Mutations in a two-helix binder for adenylate kinase

An arginine with a second arginine right beside it marked one loop of this site, on the adenylate kinase of Candidatus Uhrbacteria. The starting design was a 65-residue minibinder. All structures and binding changes here were computed, and none was observed in an experiment.

Target: MPKLIIGLVGQAGCGKGTAANFLKENYQAGYIRFSAILGDILESLAVTKTRENFIKISGAVRQEFGEDVLSYAVERVALNTPEDIVIVDGIRRPEDIVALEPLPQFKLVAIQVSPELRFERMKKRGEKAEESQMSWEQFQKEGQAPTEVTIPSVMSRAWKTIENEGTKEAFESTVREMMTELGF

Starting design: SLEDLQDQLDELIDEFIDVGALFERAARQDDDARRARLEAAVEEADARFDRIERAYEEELEEEEQ

A model of the two together, with the target as the first chain:
Amino acid sequence: MPKLIIGLVGQAGCGKGTAANFLKENYQAGYIRFSAILGDILESLAVTKTRENFIKISGAVRQEFGEDVLSYAVERVALNTPEDIVIVDGIRRPEDIVALEPLPQFKLVAIQVSPELRFERMKKRGEKAEESQMSWEQFQKEGQAPTEVTIPSVMSRAWKTIENEGTKEAFESTVREMMTELGF
Amino acid sequence: SLEDLQDQLDELIDEFIDVGALFERAARQDDDARRARLEAAVEEADARFDRIERAYEEELEEEEQ
Repeated sequence: MPKLIIGLVGQAGCGKGTAANFLKENYQAGYIRFSAILGDILESLAVTKTRENFIKISGAVRQEFGEDVLSYAVERVALNTPEDIVIVDGIRRPEDIVALEPLPQFKLVAIQVSPELRFERMKKRGEKAEESQMSWEQFQKEGQAPTEVTIPSVMSRAWKTIENEGTKEAFESTVREMMTELGF
Repeated sequence: SLEDLQDQLDELIDEFIDVGALFERAARQDDDARRARLEAAVEEADARFDRIERAYEEELEEEEQ
């Protein structure tokens, strides 16, 4: 049973990957992602892990077992993880944390970055992915997609909001300070 | 980097599982307008996935040379 479960939430380009990697490398954190749970189900059924099949299985389990069913699945995996610290990634909606929020060791951490800086970071990433042509208007439109609009409401429920406006090293120092506050 | 591109692919898969929940909700509410918006979002996410997957394969080839 872990001593700490950190939920990470933030808008695209916020630096969730940097925080997760820092915690994995410096605190030996375990890592859980919602998509991996569904992928394991598809694999157990011998169903190919295609984008369409992820959509289908997600909808089916939520239809039959509740919109919050995956939060309970993540809770079970997290509580059985051998590491002292576990990261939960892929949080996008309030339903994703229903089972986790009551846990005393659960800490939801929001990562905040100004829209302008997130846009610049995503443009830089996209140069290799042929997304360097993204306009400011397209960036704002993608932030309003049905899959993205709930993220700010989840961020508002965070135990702590940390900012990632500077260097990678400054952000990693912020994460380390947060961990010291939590007793690690 | 390959790690960064893989993280982006994983984020897109998380978006696809979110779409599954939203399609189920739209069907239950008989909401054709929301379904249409979701279909458009899926098409955009599919296009992003394909572009990032190609970039991943190209970076793999560069590292193997």

Every mutation was made in the binder, and each design was compared with the parent, meaning the best design up to then.

The first design changed Glu11 to Ala and Glu59 to Asp. Glu11 had formed a salt bridge with target Lys16, close to the like charge of target Asp89, and Glu59 had paired with target Lys128. The prediction was that, with both made, the binder would bind worse, and the parent stayed. No reliable bound structure emerged. Removing one acid and shortening another may have weakened both pairings.

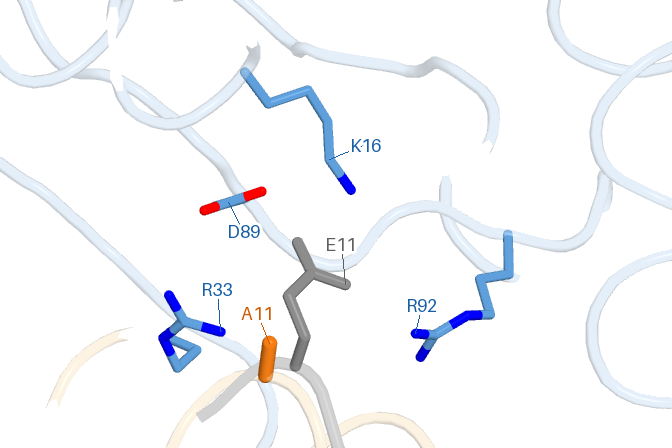
Glu11 to Ala near target Lys16, Arg33, Asp89 and Arg92, with the old side chain gray, the new one orange and target residues blue. These views use one predicted model apiece and draw its polar contacts as dashes; the text counts only contacts that most of the models share.

Next, Glu11 to Asp shortened that same partner of target Lys16. With it in place, predicted binding stayed about level, and the parent was retained. Asp11 paired with target Arg33 instead and remained near target Asp89, apparently trading one salt bridge for a comparable one.

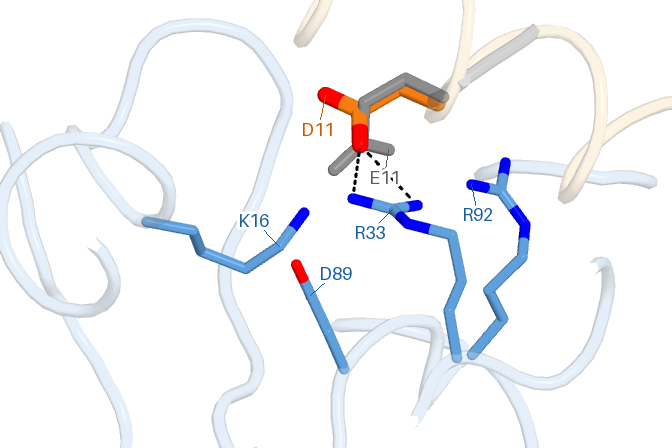
Glu11 to Asp among target Lys16, Arg33, Asp89 and Arg92.

Asp7 to Glu came with Arg48 to Lys. Asp7 had only grazed target Gly17 and Asn21, and Arg48 target Glu131 and Glu142. Bearing both, the binder had about the same modelled strength, so neither was kept. Glu7 and Lys48 brushed target Gly17 and Glu142 respectively; conserving charge at such marginal contacts probably changed little.

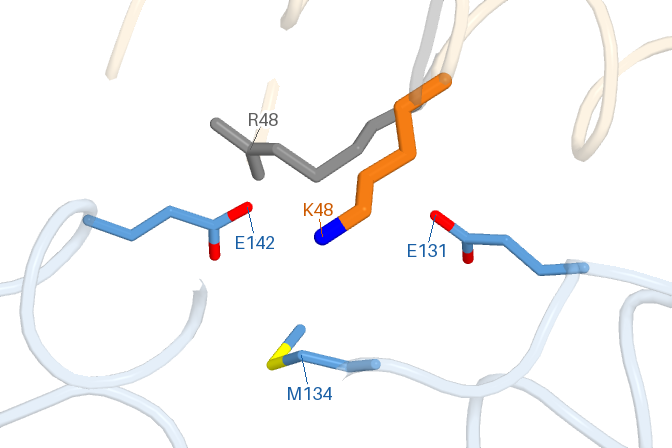
Arg48 to Lys near target Glu131, Met134 and Glu142.

Ile17 to Phe altered a first-helix residue nestled against target Phe34, Ser35, Leu38 and Phe54, with a backbone hydrogen bond to target Ser58. The mutation made the binder far worse in prediction and was dropped. The model could not place it with confidence, perhaps because the ring was too large for this recess.

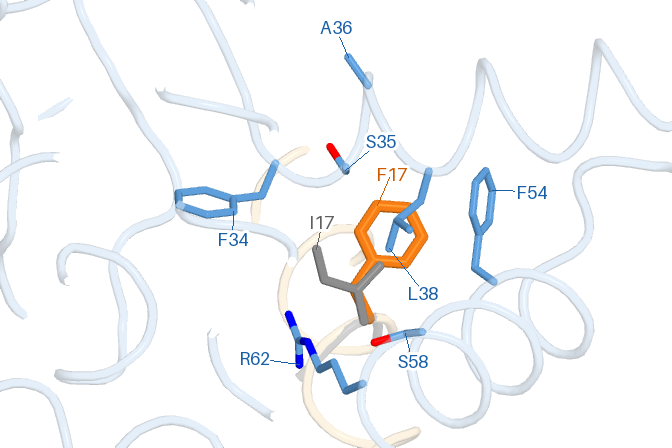
Ile17 to Phe beside target Phe34, Ser35, Leu38, Phe54 and Ser58.

Asp18 to Thr replaced an acid that had bridged to the target's arginine pair, Arg92 and Arg93, and rested on target Thr147. With this change the binder was expected to bind better, and it became the parent. Thr18 packed on all three without the salt bridges, and binder Asp14 gained contact with target Gly90. A small neutral residue may have been cheaper to bury than a carboxylate.

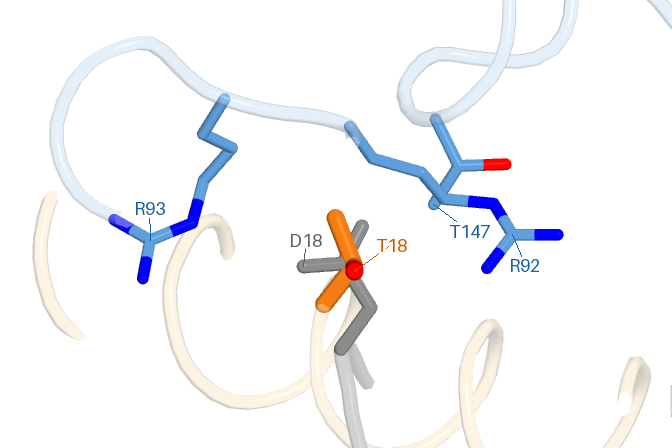
Asp18 to Thr against target Arg92, Arg93 and Thr147.

Gln8 to Met was paired with Arg48 to Lys. Gln8 had lain against target Arg125, and in this parent Arg48 bridged to target Glu142. Predicted binding rose, and both were carried forward. Met8 covered target Arg125 and Gly126, Lys48 paired with target Glu131 as well as Glu142, and binder Glu11 switched to target Arg125. Either the added packing or the new pairings could have helped.

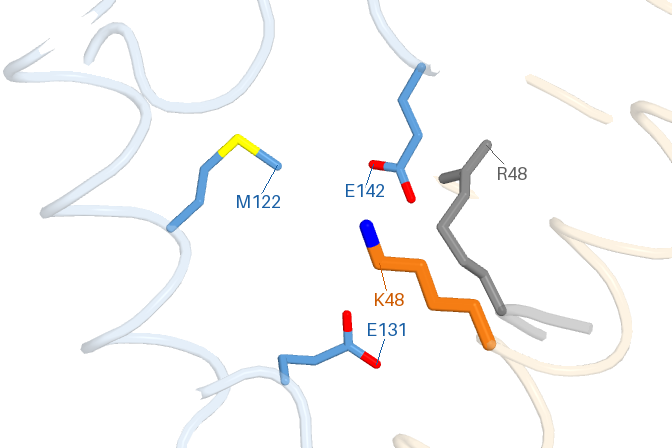
Arg48 to Lys near target Met122, Glu131 and Glu142.

The next design combined Phe16 to Gly, Ile17 to Glu, Ala41 to Val and Arg51 to Lys. Phe16 had packed on target Arg51 and Ile55, and Ile17 on target Ser35, Leu38 and Phe54. Ala41 had skimmed target Pro146, and the binder's Arg51 had paired with target Glu131. This binder was computed to bind far less strongly and was discarded. It had no dependable docked position. Losing a ring and putting charge in a largely nonpolar recess were plausible causes, though neither was tested alone.

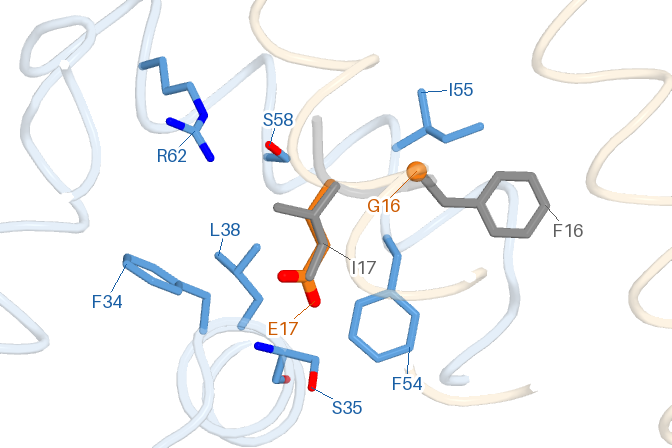
Ile17 to Glu and Phe16 to Gly, laid onto the parent's pose, near target Leu38, Phe54, Ile55 and Ser58.

Ile13 to Met came with Asp46 to Asn. Ile13 had touched target Phe54, while Asp46 held target Arg51 through a salt bridge and a backbone hydrogen bond. The pair improved predicted binding and entered the parent. Met13 still packed on target Phe54, and Asn46 kept the backbone bond while exchanging the salt bridge for a hydrogen bond. These similar contacts did not explain the gain.

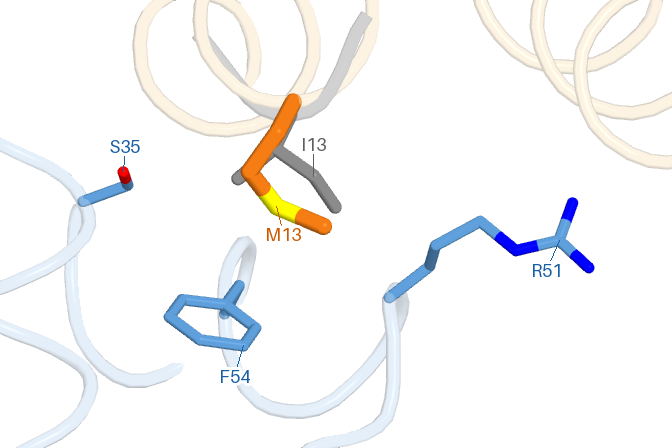
Ile13 to Met beside target Ser35, Arg51 and Phe54.

Met8 to Ile and Arg28 to Val replaced a residue lying over target Arg125 and Gly126 and a salt-bridge partner of target Glu67. If both were made, the model indicated, binding would be worse, so the parent stood. Ile8 reached only target Arg125, and Val28 made no lasting contact. The lost bridge or isoleucine's branching near the backbone may have been responsible.

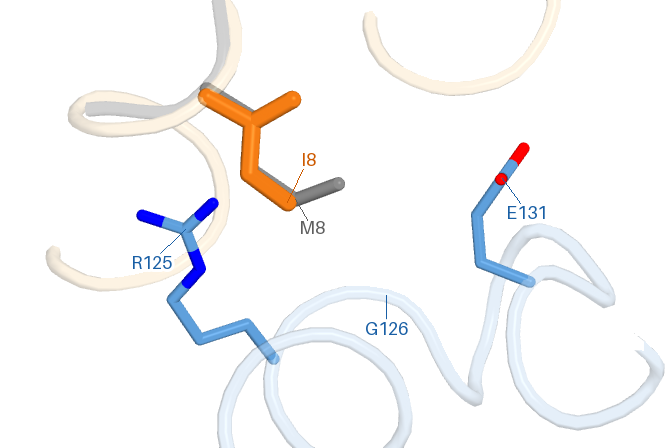
Met8 to Ile near target Arg125, Gly126 and Glu131.

Glu11 to Asp, Glu15 to Gln, Ile17 to Val and Phe49 to Tyr were made together. Glu11 had paired with target Arg125, and Glu15 had hydrogen-bonded to target Thr147 near the like-charged target Glu148. Ile17 had rested on target Ser35 and Leu38, and Phe49 on target Arg51. Computed binding rose, and all four were kept. Asp11 bridged to target Lys16 and Arg92, Gln15 packed on target Thr147 and Glu148, and Val17 and Tyr49 preserved their predecessors' contacts. Relief of repulsion at position 15 was one possible contributor.

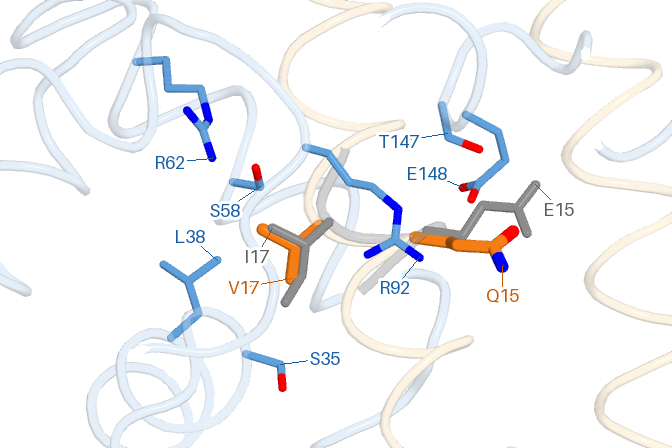
Ile17 to Val and Glu15 to Gln, with target Ser35, Leu38, Ser58, Thr147 and Glu148.

Asp7 to Glu was then tried alone, where Asp7 still only skirted target Gly17 and Asn21. Bearing it, the binder had essentially unchanged predicted strength, and the parent remained. Glu7 hydrogen-bonded to target Asn21, while binder Val42 lost contact with target Ile55. A bond at the rim probably added little over hydration.

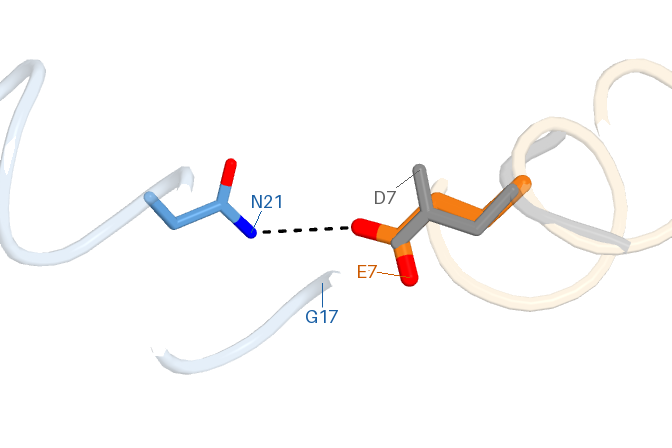
Asp7 to Glu beside target Gly17 and Asn21.

Phe16 to Tyr accompanied Asp50 to Lys. Phe16 had packed on target Arg51 and Ile55, and Asp50 had bridged to that same arginine. The mutations worsened modelled binding and were set aside. Tyr16 kept the packing, but Lys50 put a positive charge beside target Arg51, and binder Asn46 lost its backbone bond there. Charge reversal seemed the likelier cause, although the added hydroxyl could not be excluded.

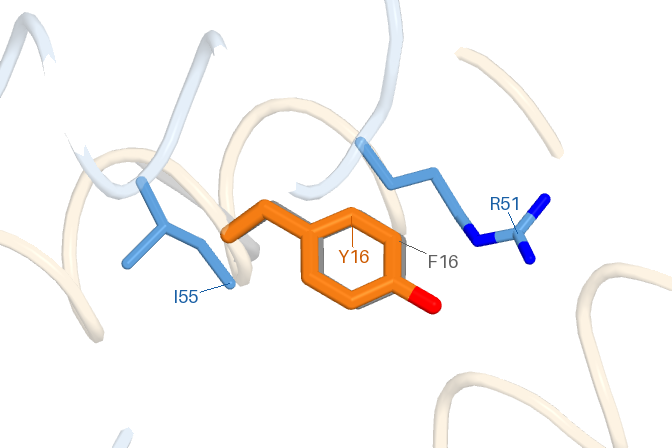
Phe16 to Tyr against target Arg51 and Ile55.

Met8 to Glu was combined with Arg37 to Tyr. Met8 had covered target Arg125 and Gly126, whereas Arg37, on the second helix, had no stable partner. With both made, the binder was predicted to bind better and became the parent. Glu8 formed a salt bridge with target Arg125, and Tyr37 packed on target Pro146. Charge pairing and an aromatic ring against proline were both plausible gains.

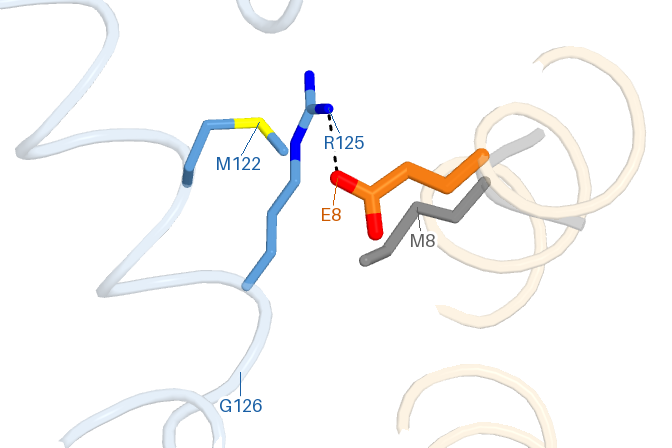
Met8 to Glu near target Met122, Arg125 and Gly126.

Asp7 to Glu returned alongside Gly20 to Glu. Asp7 had lightly touched target Gly17 and Asn21, and Gly20 target Ile55, Ser58 and Gly59. Predicted binding fell steeply, and the parent was kept. Glu7 paired with target Arg33 near the like-charged target Asp89, and Glu20 pressed on target Ile55 and Gly59. Since Glu7 alone had been neutral earlier, crowding a charged side chain against the target helix at position 20 was the likelier cause.

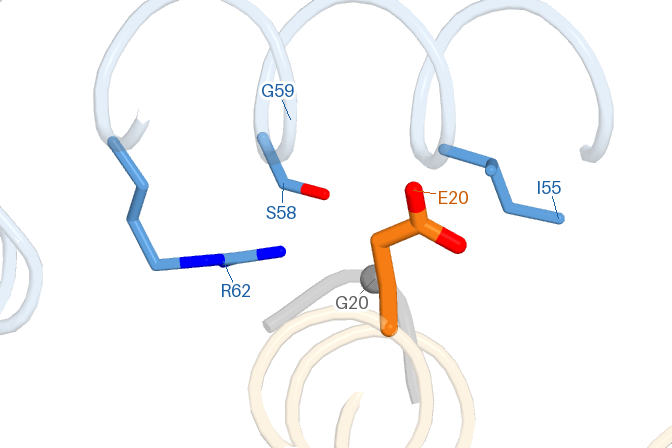
Gly20 to Glu facing target Ile55, Ser58, Gly59 and Arg62.

Asp14 to Pro came with Asn46 to Ser. Asp14 had bridged to target Arg33, touched target Gly90 and hydrogen-bonded to target Ser35 and its backbone; Asn46 had hydrogen-bonded to target Arg51. Bearing these, the binder was expected to bind far less strongly, and neither was adopted. Pro14 kept only the contact with target Gly90, and Ser46 scarcely reached target Arg51. Both polar anchors were gone, and proline may also have distorted the first helix.

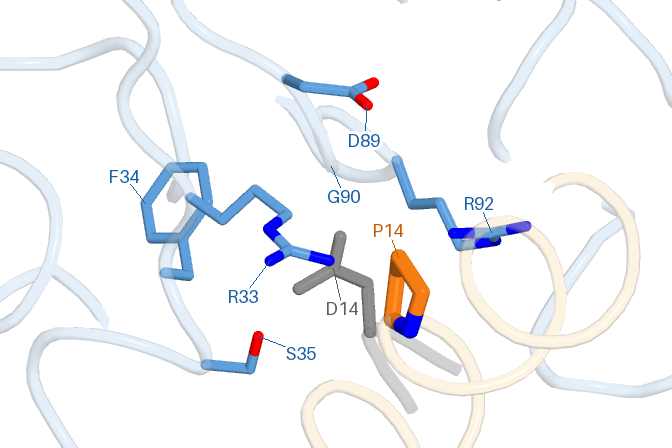
Asp14 to Pro among target Arg33, Ser35, Asp89, Gly90 and Arg92.

The best design overall was the one that introduced Glu8 and Tyr37. It also carried Asp11, Met13, Gln15, Val17, Thr18, Asn46, Lys48 and Tyr49. Its predicted binding was far better than the start's, with a confidently modelled interface.

Final design: SLEDLQDELDDLMDQFVTVGALFERAARQDDDARRAYLEAAVEEANAKYDRIERAYEEELEEEEQ

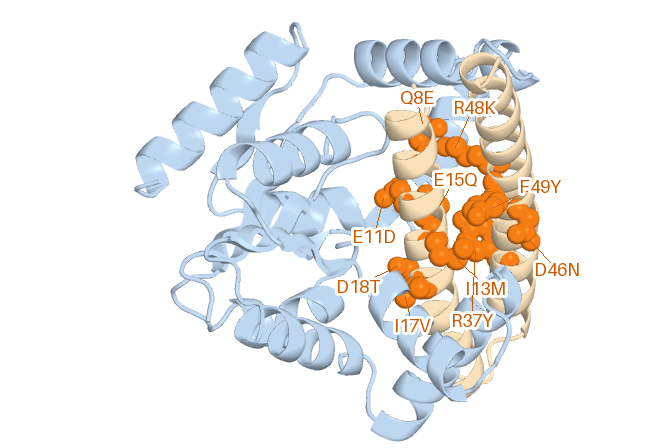
The final complex, target pale blue and binder pale orange, with side chains that differ from the start as orange spheres.

The predictions favored an interface carried mainly by the binder's first helix, though most preferences came from combined mutations. Its nonpolar center had Met13 on target Phe54, Phe16 on target Arg51 and Ile55, a modest aliphatic residue at 17 against target Leu38, and glycine at 20. Around it, they favored acids at 8, 11 and 14 for target Arg125, Lys16 and Arg33, and Arg28 for target Glu67. Neutral Thr18 suited the target's arginine pair, and Gln15 sat beside target Glu148. On the second helix, they favored Tyr37 on target Pro146, with Asn46 and Asp50 holding target Arg51. Designs fared worse in prediction when they carried a ring or charge at 17, glutamate at 20, proline at 14, or a positive charge facing target Arg51.